Single and combined swaps in a nanobody against a DUF6124 family protein

The target is a DUF6124 family protein from Pseudomonas; the sequence used may be one domain of it.

Target sequence: MYLPRQKNSSVRAGLSTEEALSNACEMLESAAVSAYDCTEYLEGSSRKQVMAVVQLFEMAQLLVEAALHRECPAA

Starting nanobody, the first reference, numbered sequentially rather than by an antibody scheme: EVQLVESGGGLVQAGESLRLSCAASGSSFRAFYMGWYRQPPGKQREGVAAIQRRGSTQYAESVKGRFAISKANAKNTVYLQMNSLRPEDTAVYYCKVFQGGTEYWGQGTQVTVSS

Folding the sequences together gives this model.
Amino acid sequence: MYLPRQKNSSVRAGLSTEEALSNACEMLESAAVSAYDCTEYLEGSSRKQVMAVVQLFEMAQLLVEAALHRECPAA
Amino acid sequence: EVQLVESGGGLVQAGESLRLSCAASGSSFRAFYMGWYRQPPGKQREGVAAIQRRGSTQYAESVKGRFAISKANAKNTVYLQMNSLRPEDTAVYYCKVFQGGTEYWGQGTQVTVSS
């Protein structure tokens, strides 16, 4: 199925789909980096648990980037 | 899965510069965190500089203003420009990449700064 028109649905007032996805990507990266920085103060199973959380943020960011690329190839 | 190769180390005089490179190979290089660490003789490994995927950088206080981390995403390579080198910068320098829940380390490159 081909959809030639722009996807203009705002996630909320004042945001385009492109802006919402771009903002989400930025937030996920910041969260991942902040969580990873915390692992410097952790060891053992606690460190492994936080690293697993970092991986979830990492994966979520990749999914958002894929969605963003699909919606806005030049972005 | 991710393999890291450091290069650019060597022997230099105090006040000189070196540029380290860390080339990453693998099917997907999408690290959130790429950094340089060093282990001085007889001491623990310590963080030197890091760069995030979006380009934000962090530095150890002892190297601020002298070292600069950068990356070339098209080449899967991270760099450390080390200016105004001092004897206390003598160490084995390692790059680290965190990707996919795993930390990857290079083999290390020796930097020796003589007075």

All structures and binding outcomes below are computed estimates, not measurements, and would need experimental confirmation.

1. Scored G100→L. Predicted verdict: neutral. Position 100 lies in CDR3, where the glycine's backbone hydrogen-bonds to the target's Q55 and E58. The leucine keeps both bonds, since they come from the backbone, but its new side chain finds no partner of its own. Elsewhere, the binder's R30 loses its packing against the target's L62. Retention of the backbone bonds probably explains the small effect. The reference stays as it was.

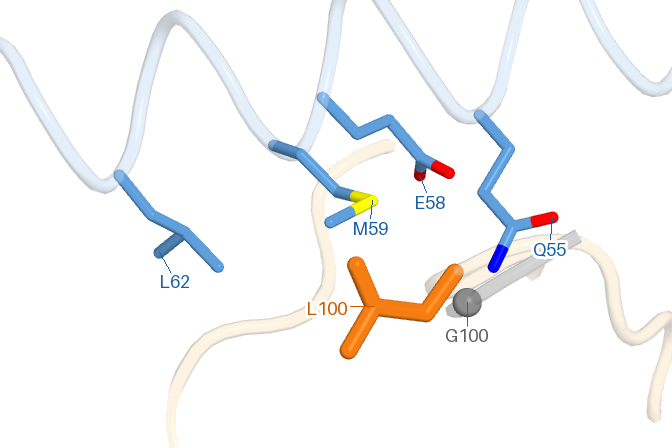
Close-up of G100→L with the target's Q55, E58, M59 and L62; the old side chain is gray, the new one orange and the target's residues blue. These views use one predicted model apiece and draw its polar contacts as dashes; some don't hold up in repeat predictions, and the text doesn't count them.

2. E103→A is predicted to be neutral for binding. In the reference, this CDR3 glutamate forms a salt bridge with the target's R47, hydrogen-bonds to Y36 and rests against Y36 and M51. Alanine keeps only the contact with Y36. The modelled pose also shifts: the binder's Q52 leaves the target's V33 and hydrogen-bonds to the backbone of E26, while Y33 of the binder reaches the target's E29. These new contacts may offset the lost ones. The candidate is not carried forward.

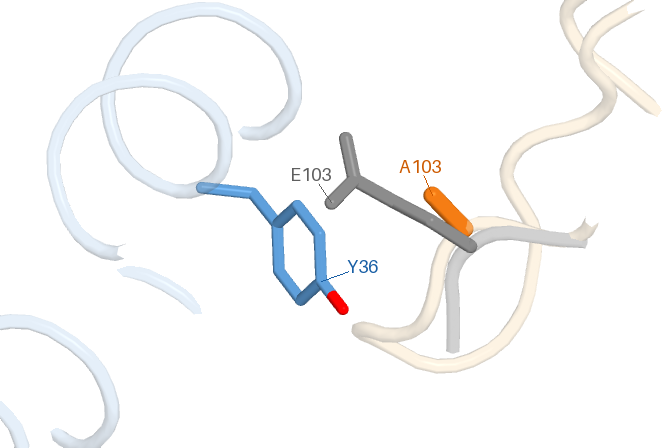
Close-up of E103→A beside the target's Y36, with the old binder laid onto the new pose.

3. Where Q52→R is made, this binder's predicted affinity climbs. Position 52 is in CDR2, where glutamine touches the target's V33. Arginine keeps that contact and adds a salt bridge with D37. The binder's F32 also gains contacts with the target's V33, Y36 and V54, although R30 loses L62. The likely reason for the gain is charge: a positive side chain now faces an acidic one. This candidate becomes the reference.

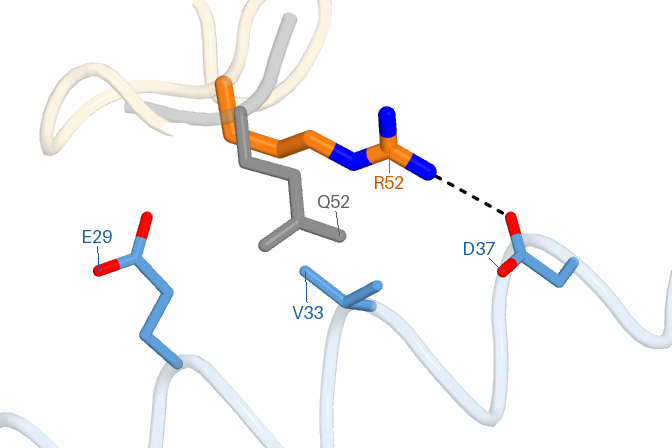
Close-up of Q52→R with the target's E29, V33 and D37.

4. Scored F98→E. Predicted verdict: a large loss. The phenylalanine, in CDR3, sits against the target's Y36, M51 and V54, a largely hydrophobic patch. With glutamate there, the model no longer settles on a reliable pose, so no replacement contacts can be read. A negative charge is probably a poor match for greasy neighbors on a surface rich in acids. The reference keeps F98.

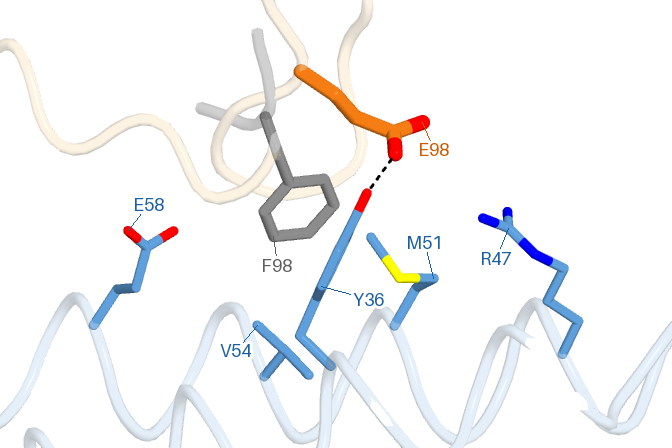
Close-up of F98→E with the target's Y36, R47, M51, V54 and E58.

5. R53→K is predicted to be neutral for binding. This CDR2 arginine makes a salt bridge with the target's E65 and lies against L62. Lysine gives up L62 but holds the salt bridge. Nearby, the binder's G101 gains a backbone hydrogen bond to E58, while R54 loses its contact with the target's C25. Keeping the positive charge is the likely reason so little changes. The reference is unchanged.

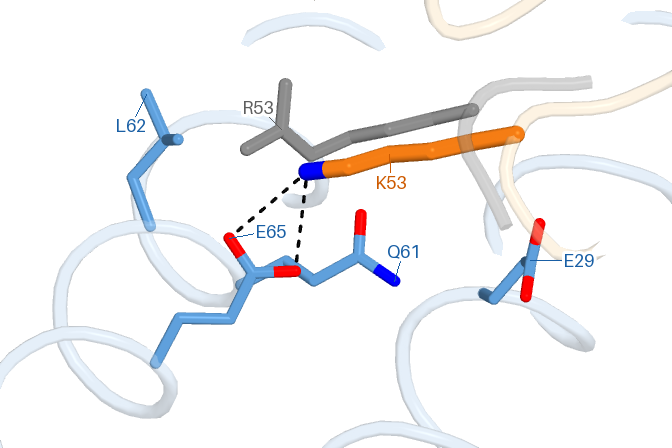
Close-up of R53→K with the target's E29, Q61, L62 and E65.

6. Where R52→L/G100→P/G101→R is made, this binder's predicted affinity slips, and by a wide margin. In the reference, R52 pairs with the target's D37 and touches V33, G100 hydrogen-bonds through its backbone to Q55 and E58, and G101 makes only marginal contact with M51, Q55 and E58. The model gives no dependable pose for the triple swap. Proline's rigid backbone may disturb the stretch of CDR3 that makes those hydrogen bonds, but the three swaps were not separated. The candidate is dropped.

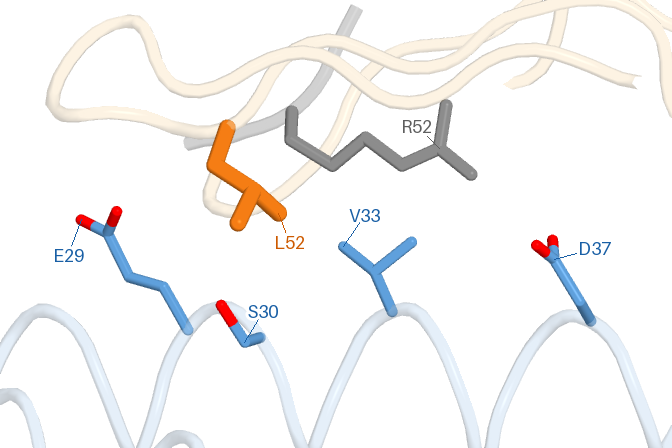
Close-up of the R52→L part of the candidate with the target's E29, S30, V33 and D37.

7. Scored F32→M/R52→L/E103→D. Predicted verdict: loss. In the reference, F32 of CDR1 covers the target's A32, V33, Y36, V54 and E58; R52 holds D37; and E103 engages R47, Y36 and M51. The variant's pose is too uncertain to show which of these contacts survive. The contacts therefore do not explain the loss, and none of the three swaps can be singled out. The reference stays in place.

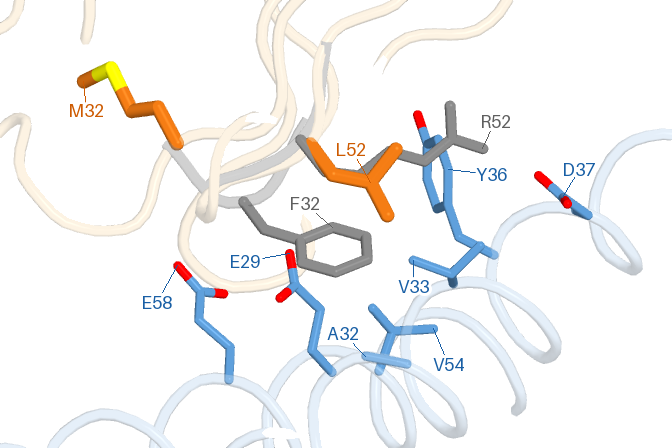
Close-up of R52→L and F32→M, laid onto the earlier design's pose, with the target's E29, A32, V33, Y36, D37, V54 and E58.

8. E103→Y is predicted to be strongly unfavorable for binding. The glutamate's salt bridge with the target's R47, its hydrogen bond to Y36 and its contacts with Y36 and M51 are all put at risk, and the model offers no trustworthy pose in return. Alanine at this position also lacks the negative charge, yet came out neutral in the earlier background. The bulk of the tyrosine ring is therefore a likelier problem than the missing charge alone. E103 remains in the reference.

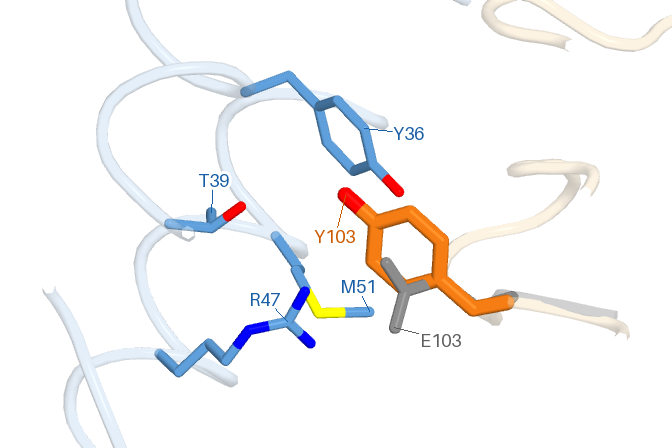
Close-up of E103→Y, laid onto the earlier design's pose, with the target's Y36, T39, R47 and M51.

9. Where G100→L is made, now alongside R52, this binder's predicted affinity is preserved. The backbone bonds to the target's Q55 and E58 remain, and this time the leucine side chain also touches E58 and M59. F98 and G101 of the binder each gain a contact with E58, and K96 moves out of the close, like-charged approach to the target's R47. These changes look helpful, so the contacts do not explain why the outcome is only level. The reference keeps G100.

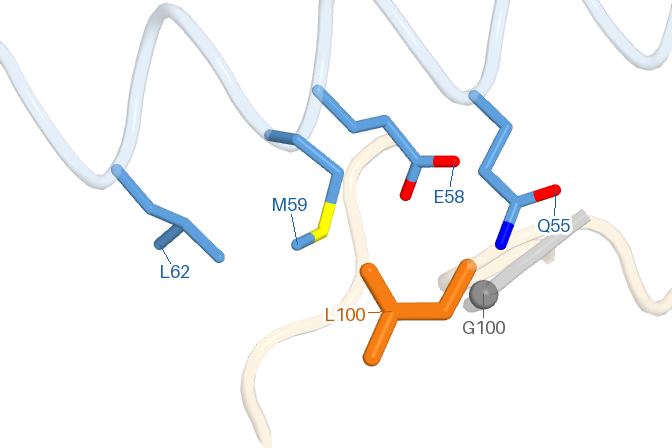
Close-up of G100→L with the target's Q55, E58, M59 and L62.

10. Scored F98→W. Predicted verdict: loss. The swap keeps an aromatic side chain facing the target's Y36, M51 and V54, but makes it larger. The model cannot place the tryptophan with confidence. The wider ring system may simply be too big for the space that phenylalanine occupies. F98 stays in the reference.

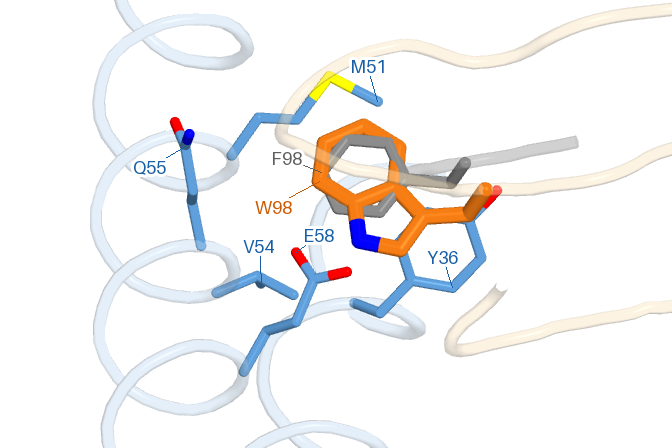
Close-up of F98→W with the target's Y36, M51, V54, Q55 and E58.

11. F32→L/R54→K/F98→Q is predicted to be strongly favorable for binding. L32 still covers the target's A32, V33 and E58, gives up Y36 and V54, and gains E29. In CDR2, K54 exchanges the salt bridge and backbone hydrogen bond to E29 for a salt bridge with E26, while still touching E29. Q98 keeps Y36, loses M51 and V54, and hydrogen-bonds to E58. Around them, the binder's R30 takes up L62 and E65, and R53 turns from E65 to E29. The added polar and charged contacts probably suit this acidic surface, but the credit cannot be divided among the three swaps. This candidate is the new reference.

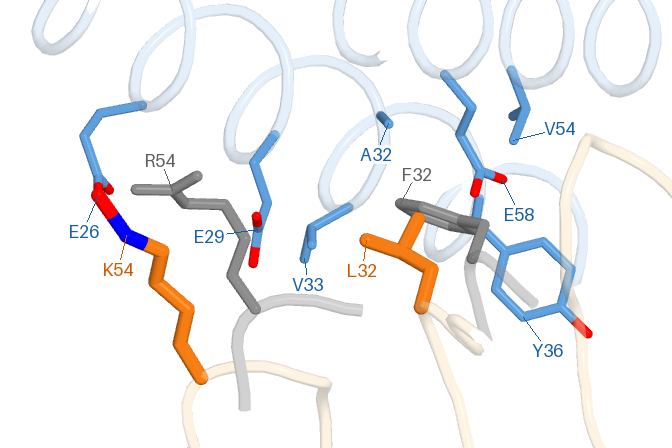
Close-up of F32→L and R54→K with the target's E26, E29, A32, V33, Y36, V54 and E58.

12. Where R52→Q is made, this binder's predicted affinity is preserved. Glutamine still touches the target's V33 but loses the salt bridge with D37. Two more salt bridges disappear from the model, K54 with E26 and K96 with E40. The level outcome suggests that, in this background, the charge at position 52 matters less than it seemed to when arginine was introduced. The reference retains R52.

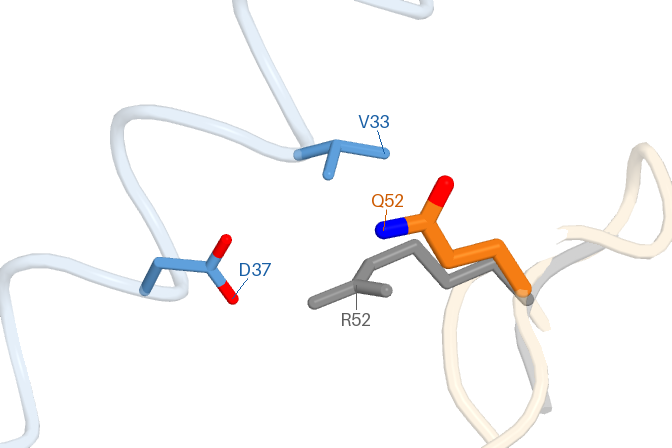
Close-up of R52→Q with the target's V33 and D37.

13. Scored R30→Y/Y33→R/G100→Q. Predicted verdict: a large loss. Before the change, R30 of CDR1 pairs with the target's E65 and lies on L62, the binder's Y33 stacks against Y36, and G100 hydrogen-bonds to E58 through its backbone. Afterward, no pose is reliable enough to interpret. Tyrosine at position 30 cannot replace arginine's salt bridge, which may contribute, though the swaps are not separated. The reference stands.

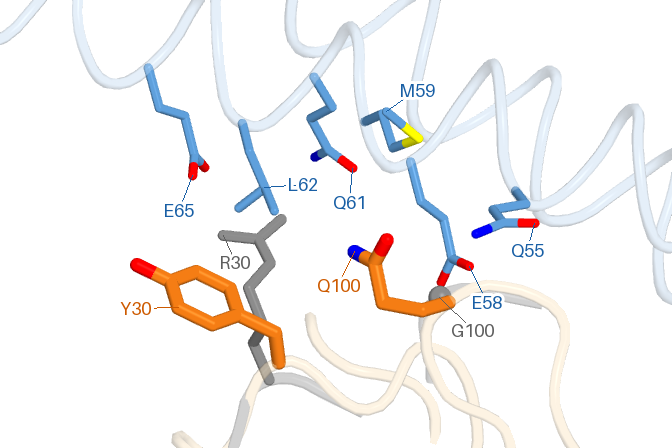
Close-up of R30→Y and G100→Q with the target's Q55, E58, M59, Q61, L62 and E65.

14. G100→L, in the background that now carries L32, K54 and Q98, is predicted to be favorable for binding. The glycine's backbone bonds only to the target's E58 here; with leucine, the backbone reaches both Q55 and E58, and the side chain lies against E58 and L62. The added hydrophobic contact with L62 is a plausible source of the gain. The same swap was neutral in two earlier backgrounds, so its value appears to depend on its surroundings. This candidate becomes the reference.

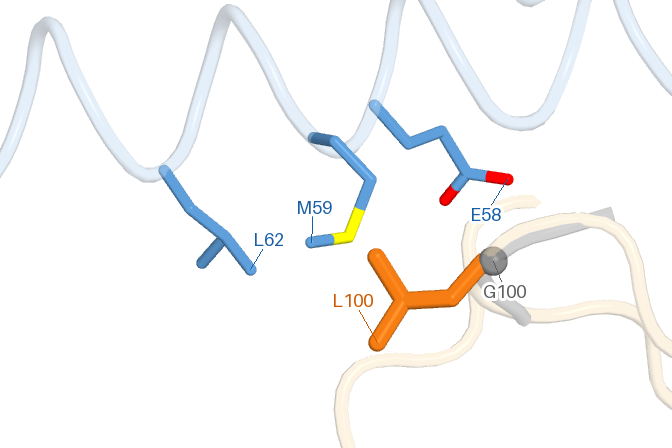
Close-up of G100→L with the target's E58, M59 and L62.

15. Where R30→L/L32→N/R53→K is made, this binder's predicted affinity slips. L30 has no lasting contact with the target, whereas R30 held E65 and L62. N32 keeps V33 and hydrogen-bonds to E58 and Q61, but abandons E29 and A32. K53 trades salt bridges with E29 and E58, and a hydrogen bond to Q61, for a salt bridge with E65 and contact with E29. In CDR3, L100 gains M59 but loses its bond to Q55, and G101 loses E58. Replacing a charged side chain with leucine at position 30 probably costs something, but the swaps act together. The reference is kept.

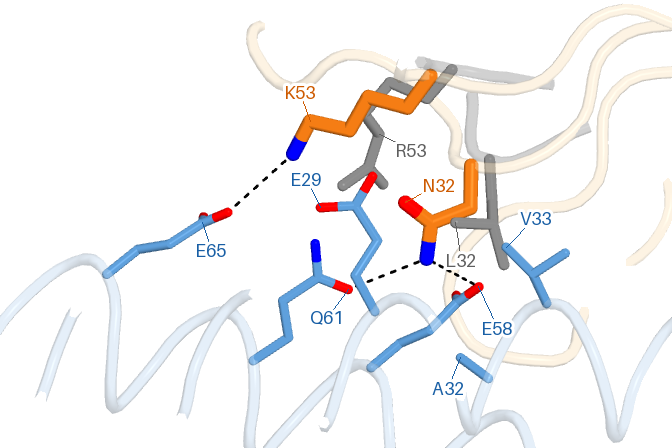
Close-up of L32→N and R53→K with the target's E29, A32, V33, E58, Q61 and E65.

16. Scored R30→K/K54→Y/L100→V. Predicted verdict: a large loss. The reference has R30 on the target's E65 and L62, K54 paired with E26 and touching E29, and L100 bonded through its backbone to Q55 and E58 while covering E58 and L62. The model finds no convincing pose for the variant. Tyrosine cannot supply lysine's positive charge opposite E26, which may be part of the problem, but no single swap can be blamed. The reference is unchanged.

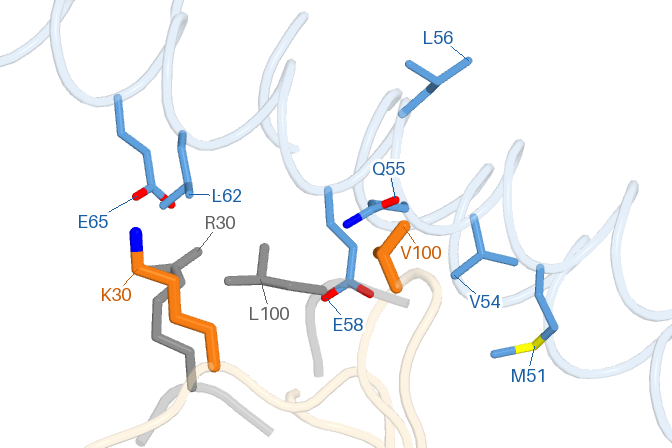
Close-up of L100→V and R30→K, laid onto the earlier design's pose, with the target's M51, V54, Q55, L56, E58, L62 and E65.

The best design overall is the candidate from paragraph 14, predicted to bind far better than the starting nanobody. It carries F32→L, Q52→R, R54→K, F98→Q and G100→L.

Final sequence: EVQLVESGGGLVQAGESLRLSCAASGSSFRALYMGWYRQPPGKQREGVAAIRRKGSTQYAESVKGRFAISKANAKNTVYLQMNSLRPEDTAVYYCKVQQLGTEYWGQGTQVTVSS

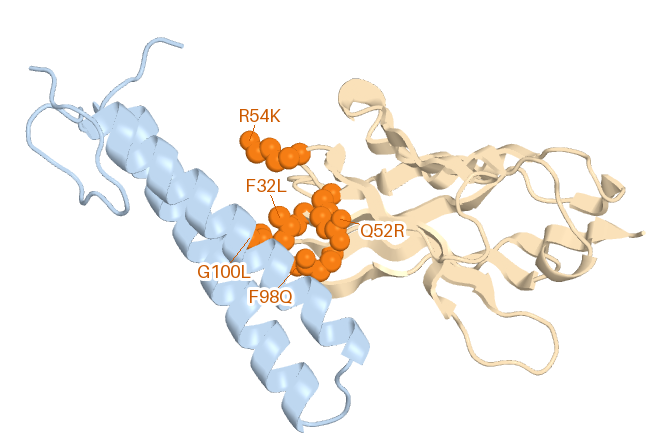
The whole final complex, with the target pale blue, the binder pale orange and the side chains that differ from the start shown as orange spheres.

What this target wants from a binder, as far as the predictions show, is positive charge around its acidic helices and well-sized side chains in between. In CDR1 and CDR2, they favor basic residues at positions 30, 52, 53 and 54, facing E65, D37, E29, E58 and E26. The support is uneven: lysine replaces arginine at 53 without cost when tried alone, arginine at 52 helps in one background but is matched by glutamine in another, and every change at 30 sits in a losing combination. Position 32 needs a hydrophobic side chain that covers A32 and V33; leucine belongs to the best design, though its own share of the gain is unknown.

In CDR3, position 98 favors glutamine, again as part of a combination, while glutamate and tryptophan are each predicted to hurt on their own. Leucine at 100 ranges from neutral to helpful, and backbone bonds to Q55 and E58 are worth preserving there. Glutamate at 103 suits R47 and Y36; alanine was tolerated in the starting background, but tyrosine is best avoided. Changes to Y33 and G101 appear only in losing combinations, so keeping both is the cautious choice rather than a proven need.